# Substitutions in a minibinder against a bacterial killer suppression protein

The starting design is a 74-residue minibinder: SNFDLSEPYVIKAGDPRYTATIYRDKDGIVVAKVTTPDLVTYLEMSEEDARRLADFLEHPKAGKFKATIIMNPQ

Its target is a bacterial killer suppression protein: MARTIMNRLAVLKNAQTLSLVPATRPERRHQLTGGRGGQYAVDLVHPHRLIFVPRHKPLPRRTGGGLDTDRVTAITILEVIDYH

Computed backbone of the complex, before any changes:
């Protein structure tokens, strides 16, 4: 798992915006819902995921109110979870 | 652990293409230099968060650590 974390950190740092972090495998960047609303994840080694949030004040919004991931250029990593 | 950063702290992932080196720069800022086969990545973080990252990389498990990433501009 350590190598995978190092790869994910490199991907997150070297993307220009959150929208450029791949939503395809192996990263599978995706937004979380429910009690983790507003959080994002990328996959690690199954079943683990790296959890992060945008770091902007105010958060950049699209017309219609959703997060404008094209304008997210900073994030805060929060944790690794076992997502079962 | 004796995580005082008087010298760079090196974490190896069992593959020489993958290392993390945690050190203080000339301004006293803690930096994690993460080397992967294609990229070298530098992350600024607090000393406490750097310790948590090091512990996690040496003993990977679910757990909290915080790091702020400012994504690279063009």
């Amino acid at each position: 798992m350590a190598r995978t974390i190092m790869n994910r950190l490199a991907v997150l740092k070297n993307a220009q915006t959150l929208s450029l972090v791949p939503a395809t495998r192996p990263e599978r960047r995706h937004q979380l819902t429910g009690g983790r609303g507003g959080q994002y994840a990328v996959d690690l080694v199954h079943p683990h995921r790296l959890i992060f949030v945008p770091r902007h004040k105010p958060l950049p919004r699209r017309t219609g109110g959703g997060l404008d991931t094209d304008r997210v250029t900073a994030i805060t990593i929060l944790e690794v979870i076992d997502y079962h | 652990s004796n995580f005082d950063l008087s010298e760079p702290y090196v974490i190896k992932a069992g593959d020489p293409r993958y290392t993390a080196t945690i050190y203080r720069d000339k301004d006293g800022i803690v930096v994690a230099k993460v080397t992967t086969p294609d990229l070298v990545t530098y992350l600024e973080m607090s000393e406490e968060d750097a310790r948590r990252l090091a512990d996690f990389l040496e003993h990977p498990k679910a757990g909290k650590f915080k790091a702020t990433i400012i994504m690279n501009p063009q």

The binder's fifth strand, G63 to I70, pairs through backbone hydrogen bonds with the target strand running from I75 to V80. Alongside it, the binder's helix, sheet and loops cover a target helix bearing M6, L9, A10 and K13. All structures and binding outcomes here come from computational prediction, not measurement.

Each variant is built on the running best, initially the starting design, and replaces it only by ranking higher. Substitutions always refer to the binder.

## Y42W

Binder Y42, in the fourth strand, only grazes target K13. Is the Y42W variant predicted to gain or lose affinity?

Result: Neither; predicted affinity is about the same. The larger ring also just brushes K13, so it probably adds little buried surface.

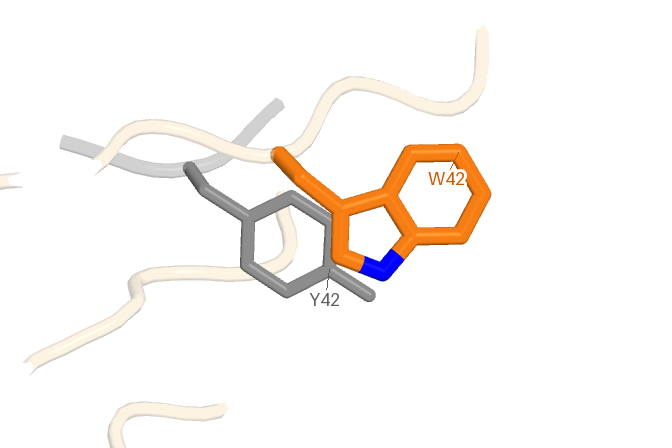
Y42W is shown with the old side chain gray and the new one orange; target residues, blue in close-ups, are too distant to appear here. The close-ups each come from a single predicted structure, whose polar contacts are dashed; some don't hold up in repeat predictions, and the text doesn't count them.

## N72S

Binder loop residue N72 rests against target K13, shares a backbone hydrogen bond with it, and hydrogen-bonds to target N14. Quick check on N72S: predicted gain, loss, or wash?

Result: A wash. Serine keeps only the backbone bond, suggesting that the asparagine side chain is dispensable.

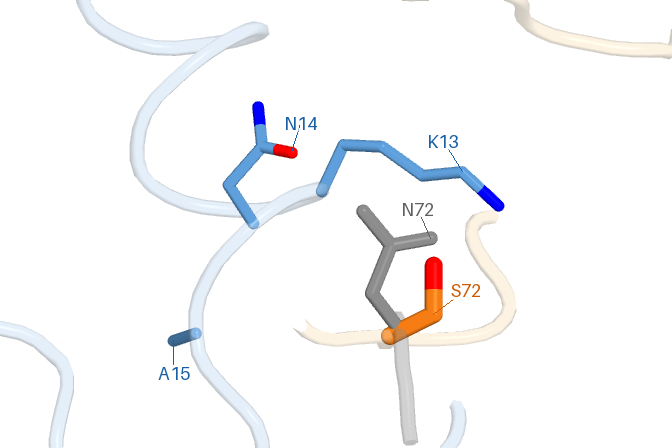
N72S is shown with target K13, N14 and A15.

## Y18E+I70D

Binder loop residue Y18 covers target R3, M6 and N7, while the backbone of binder I70 hydrogen-bonds to target K13. In predicted binding, is Y18E+I70D an improvement or a regression?

Result: Neither; it performs on par. E18 forms a salt bridge with target R3 and D70 with target R55, but position 18 loses M6 and N7. The new charge pairs may offset the lost packing.

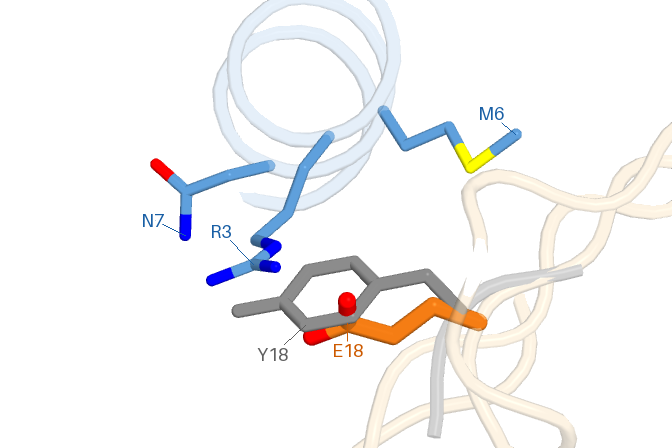
Y18E is shown with target R3, M6 and N7.

## A67S

Binder A67, in the pairing strand, touches target I77 and bonds to its backbone. Does A67S compromise predicted binding?

Result: No, it matches the running best. The backbone bond survives without the side-chain contact, and binder T68 gains a hydrogen bond to target T76, perhaps compensating.

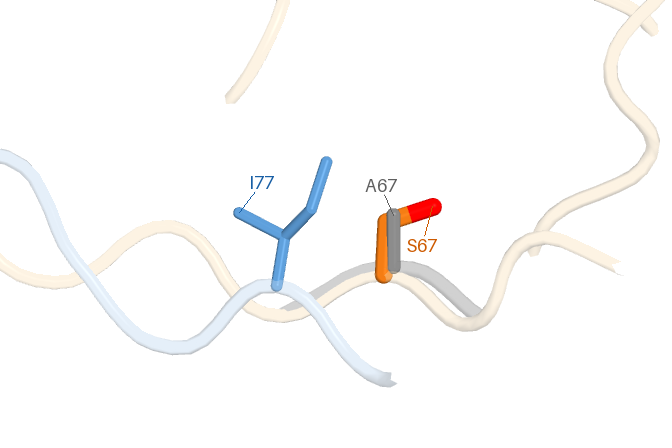
A67S is shown beside target I77.

## F65I

In the same strand, binder F65 leans on target I77 and pairs with the backbone of target L78. What verdict would you expect for F65I?

Result: Neutral; predicted binding is flat. Isoleucine loses the I77 contact but preserves the pairing, which may matter more than the ring.

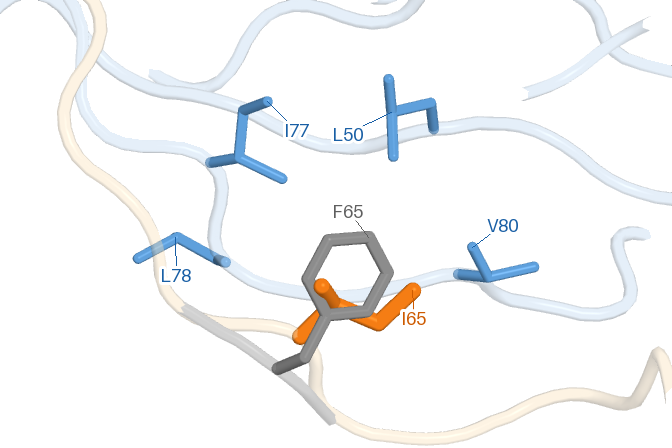
F65I is shown among target L50, I77, L78 and V80.

## I70Y

Binder I70, at the end of the pairing strand, engages target K13 through its own backbone. Does I70Y gain or lose predicted affinity?

Result: It gains predicted affinity and becomes the running best. Tyrosine keeps the hydrogen bond and reaches target A74. Its broad ring probably covers surface beside this small residue that isoleucine leaves open.

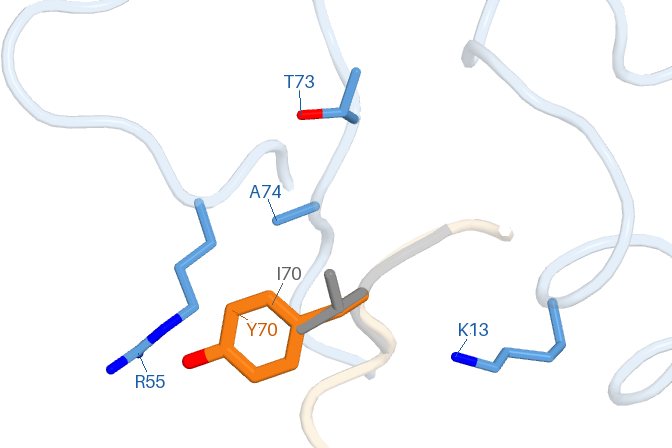
I70Y is shown with target K13, R55, T73 and A74.

## N72G

With Y70 in place, binder N72 holds target K13 only backbone to backbone. Is N72G a predicted gain, loss, or wash?

Result: A wash, so N72 stays. Glycine adds backbone hydrogen bonds to target K13 and A15, while binder M71 exchanges target Q16 and I75 for A15. These changes may cancel out.

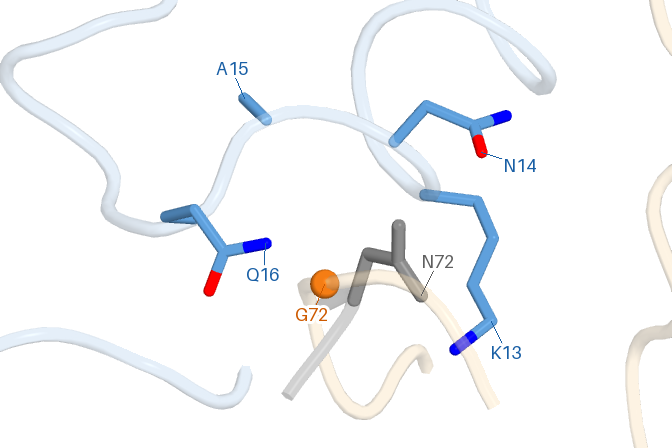
N72G is shown with target K13, N14, A15 and Q16.

## T41A+N72G

Binder T41, in the fourth strand, contacts target A10 and K13 and hydrogen-bonds to target N14; binder N72 bonds to the K13 backbone. Is T41A+N72G a predicted improvement or regression?

Result: An improvement, and both substitutions carry forward. A41 retains the packing without the N14 bond, G72 again adds backbone bonds, and binder L39 gains target A10 and V11. Since N72G alone is neutral, T41A appears to help, by itself or together with glycine, possibly by letting the target helix settle closer.

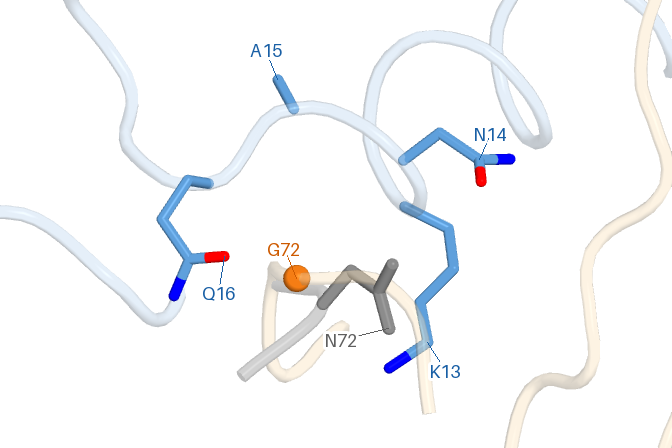
N72G, from T41A+N72G, is shown with target K13, N14, A15 and Q16.

## G72Q

The backbone of binder G72 now bonds to target K13 and A15. Does G72Q compromise predicted binding?

Result: No, it matches the running best. Glutamine loses the A15 bond, while binder M71 regains target I75. This loop seems to have alternative arrangements of similar worth.

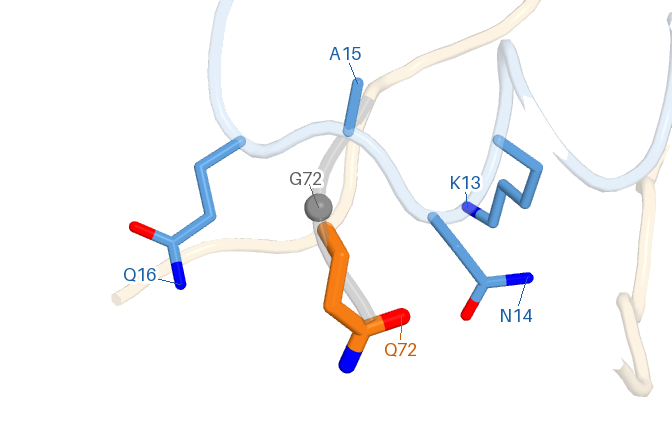
G72Q is shown with target K13, N14, A15 and Q16.

## L39G+K66I

Binder loop residue L39 lies against target A10, V11 and N14, while K66, in the pairing strand, skims target I77 and L78. What is your verdict on L39G+K66I?

Result: Unfavourable; predicted binding goes down. I66 settles against L78, but G39 makes no lasting contact and binder V40 loses its backbone bond to target N14. Removing leucine's packing is the likelier cause, though neither substitution is tested alone.

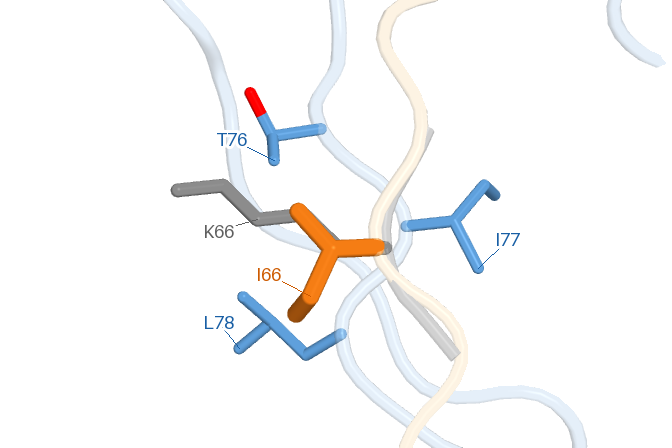
K66I is shown with target T76, I77 and L78.

## P60W

Binder P60, in the loop after the helix, meets target M1 and A2. Is P60W expected to gain or lose affinity?

Result: It loses predicted affinity. Tryptophan touches M1 but not A2. Compact, rigid proline may both fit better and shape the approach to the pairing strand.

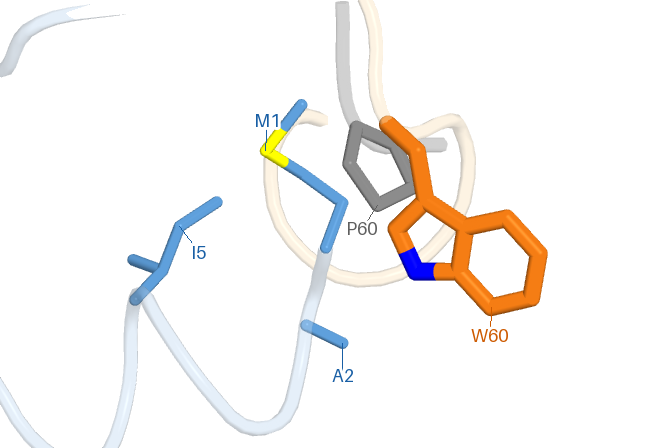
P60W is shown with target M1, A2 and I5.

## G63H

Binder G63 begins the pairing strand, bonded to the backbone of target V80. Quick check on G63H: predicted gain, loss, or wash?

Result: A loss. The bond persists, so the contacts do not explain it. The backbone here may need a conformation that glycine adopts more easily.

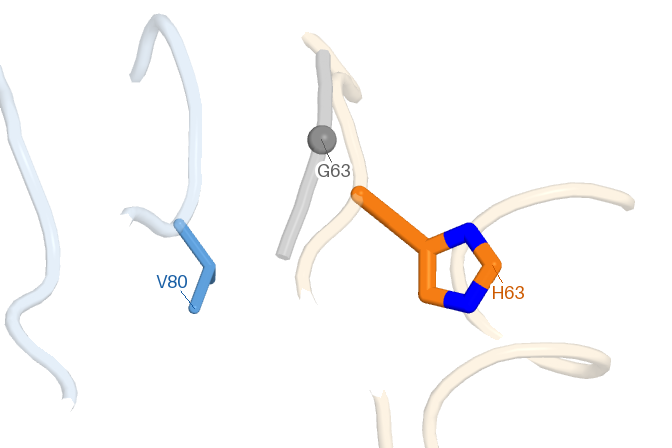
G63H is shown beside target V80.

## P73E

Binder P73, near the chain's end, touches target N14. For modelled binding, is P73E an improvement or a regression?

Result: Neither; it performs on par. Glutamate finds no stable partner, suggesting that the proline contact contributes little.

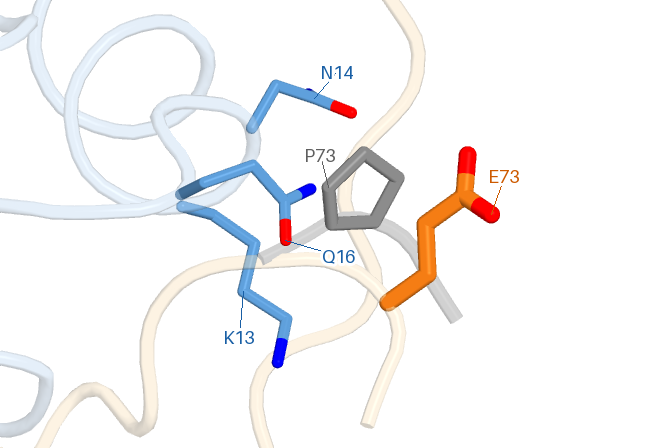
P73E is shown with target K13, N14 and Q16.

## L43Y+P73I

Binder L43, in the fourth strand, sits against target L9 and K13, and binder P73 against target N14. Does L43Y+P73I compromise predicted binding?

Result: Yes, it does. Both positions keep their partners, and Y43 adds hydrogen bonds to the L9 and K13 backbones, but binder I69 loses target I77. Because position 73 tolerates glutamate, crowding by tyrosine is plausible, though not isolated.

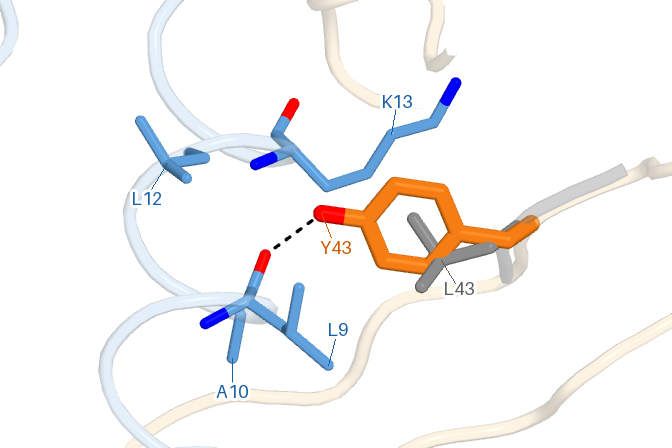
L43Y is shown with target L9, A10, L12 and K13.

## Y18V+Y70I

Binder Y18 contacts target R3 and M6, while binder Y70 covers target A74 and bonds to target K13. What verdict would you give Y18V+Y70I?

Result: Unfavourable; computed binding goes down. Valine still reaches R3 and M6, but isoleucine gives up A74. Reversing the helpful I70Y probably contributes, and Y18V may share the cost.

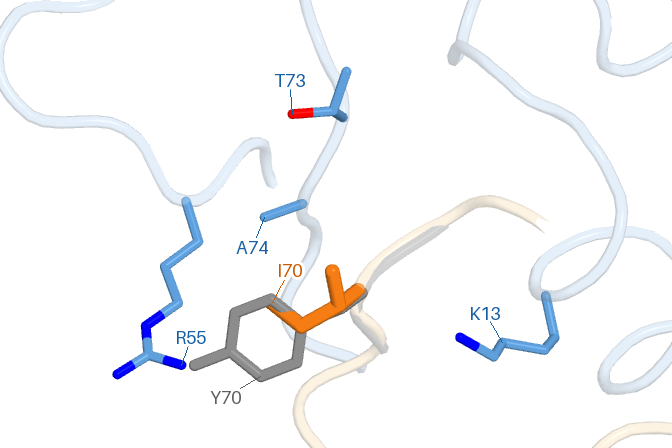
Y70I is shown with target K13, R55, T73 and A74.

## Y18D+Y70D

The same binder tyrosines, resting on target R3, M6 and A74, both become aspartate. Does Y18D+Y70D gain or lose predicted affinity?

Result: It loses a great deal of predicted affinity. D18 forms a salt bridge with R3 but leaves M6, and D70 loses A74 without bridging to target R55. Short, charged side chains seem poor replacements for this packing. The neutral Y18E+I70D variant, by contrast, has no Y70 to lose.

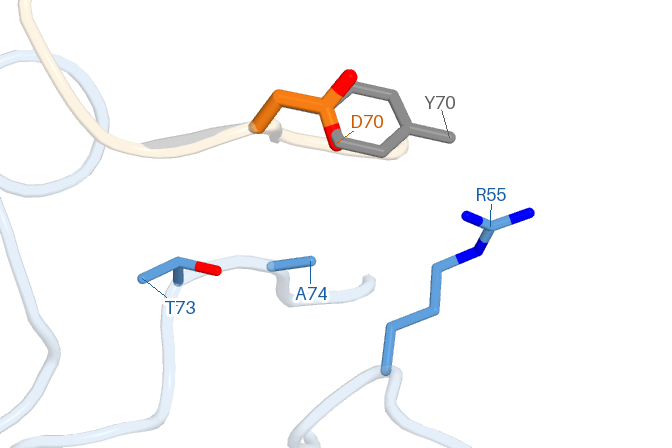
Y70D is shown with target R55, T73 and A74.

## L53F

Binder L53, in the helix, scarcely reaches target L9. Is L53F a predicted gain, loss, or wash?

Result: A gain, and F53 joins the running best. Phenylalanine presses against L9, probably filling a hydrophobic gap. Binder Y18 also gains a hydrogen bond to target N7 and binder F56 reaches target M1, although some packing elsewhere is lost.

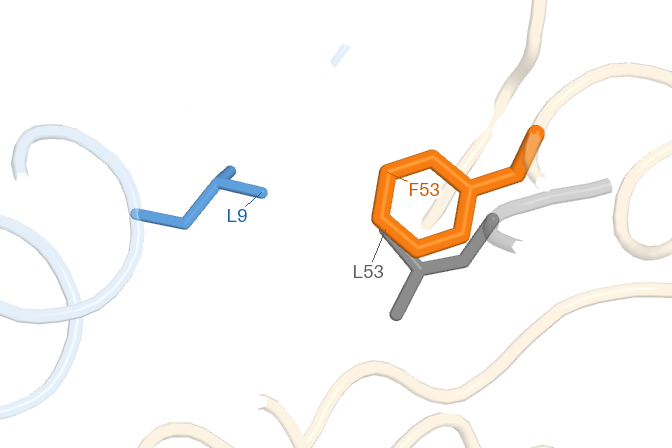
L53F is shown beside target L9.

## L39S+A67T

Binder L39 now contacts target A10 and N14, while binder A67 touches and pairs with target I77. Is L39S+A67T a predicted improvement or regression?

Result: A regression. Threonine preserves alanine's contacts, but serine hardly reaches A10 and N14, and binder Y18 loses target N7. As with L39G+K66I, shortening L39 is a likely but unproven cause.

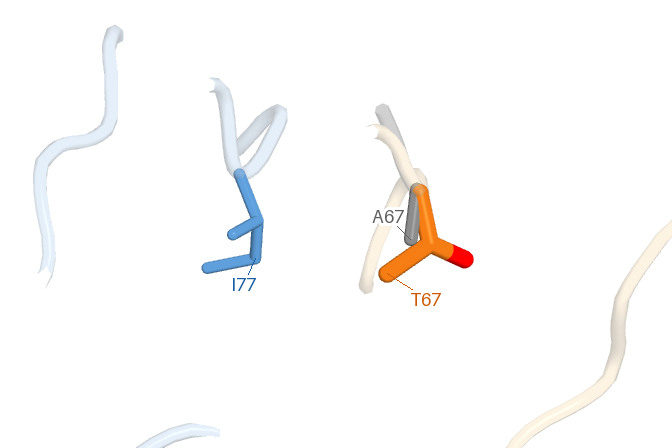
A67T is shown beside target I77.

## D25R

Binder D25, in the second strand, has no persistent contact with the target. Does D25R compromise predicted binding?

Result: No, it matches the running best, and D25 stays. Arginine finds no partner either, so the charge reversal probably lies outside the interface.

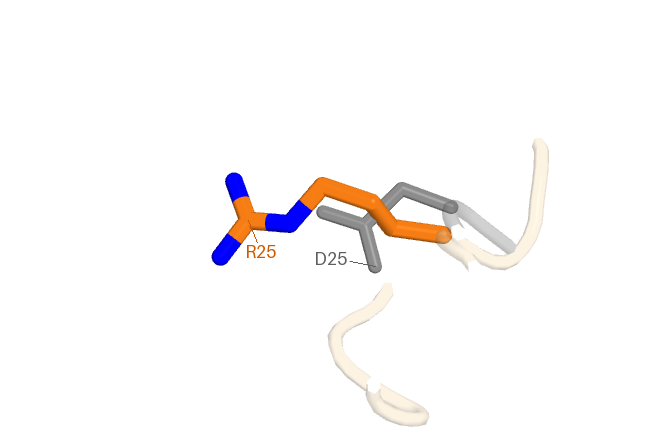
D25R is shown with no target residue near enough to draw.

## What this target wants from a binder

The best design overall carries T41A+L53F+I70Y+N72G and ranks far above the start, with a confidently predicted interface.

Its sequence is: SNFDLSEPYVIKAGDPRYTATIYRDKDGIVVAKVTTPDLVAYLEMSEEDARRFADFLEHPKAGKFKATIYMGPQ

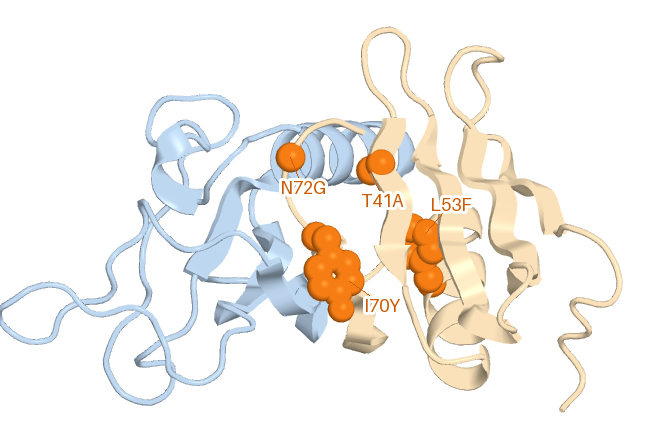
The final complex shows the target in pale blue and the binder in pale orange, with side chains that differ from the start as orange spheres.

The predictions favour a binder strand, positions 63 to 70, paired along the target's strand, with hydrophobic side chains covering the neighbouring target helix. Binder I69 spans both elements, touching target L12, K13, I75 and I77, while binder F56 and L57 cover the helix's start. None of these three is varied, so their importance is inferred from contacts.

The clearest preferences are for aromatic rings where smaller side chains fall short: binder F53 against target L9, and binder Y70 against target A74. Elsewhere the predictions favour compact binder residues, namely P60, G63, and A41 combined with G72. Paired substitutions suggest, less firmly, keeping leucine at binder positions 39 and 43.

They disfavour bulky rings at binder positions 60 and 63, probably also at 43, and especially aspartate in place of both Y18 and Y70. Binder positions 25, 42, 65, 67, 72 and 73 tolerate the single substitutions tried. Added salt bridges or hydrogen bonds do not reliably improve predicted binding when packing is lost in exchange.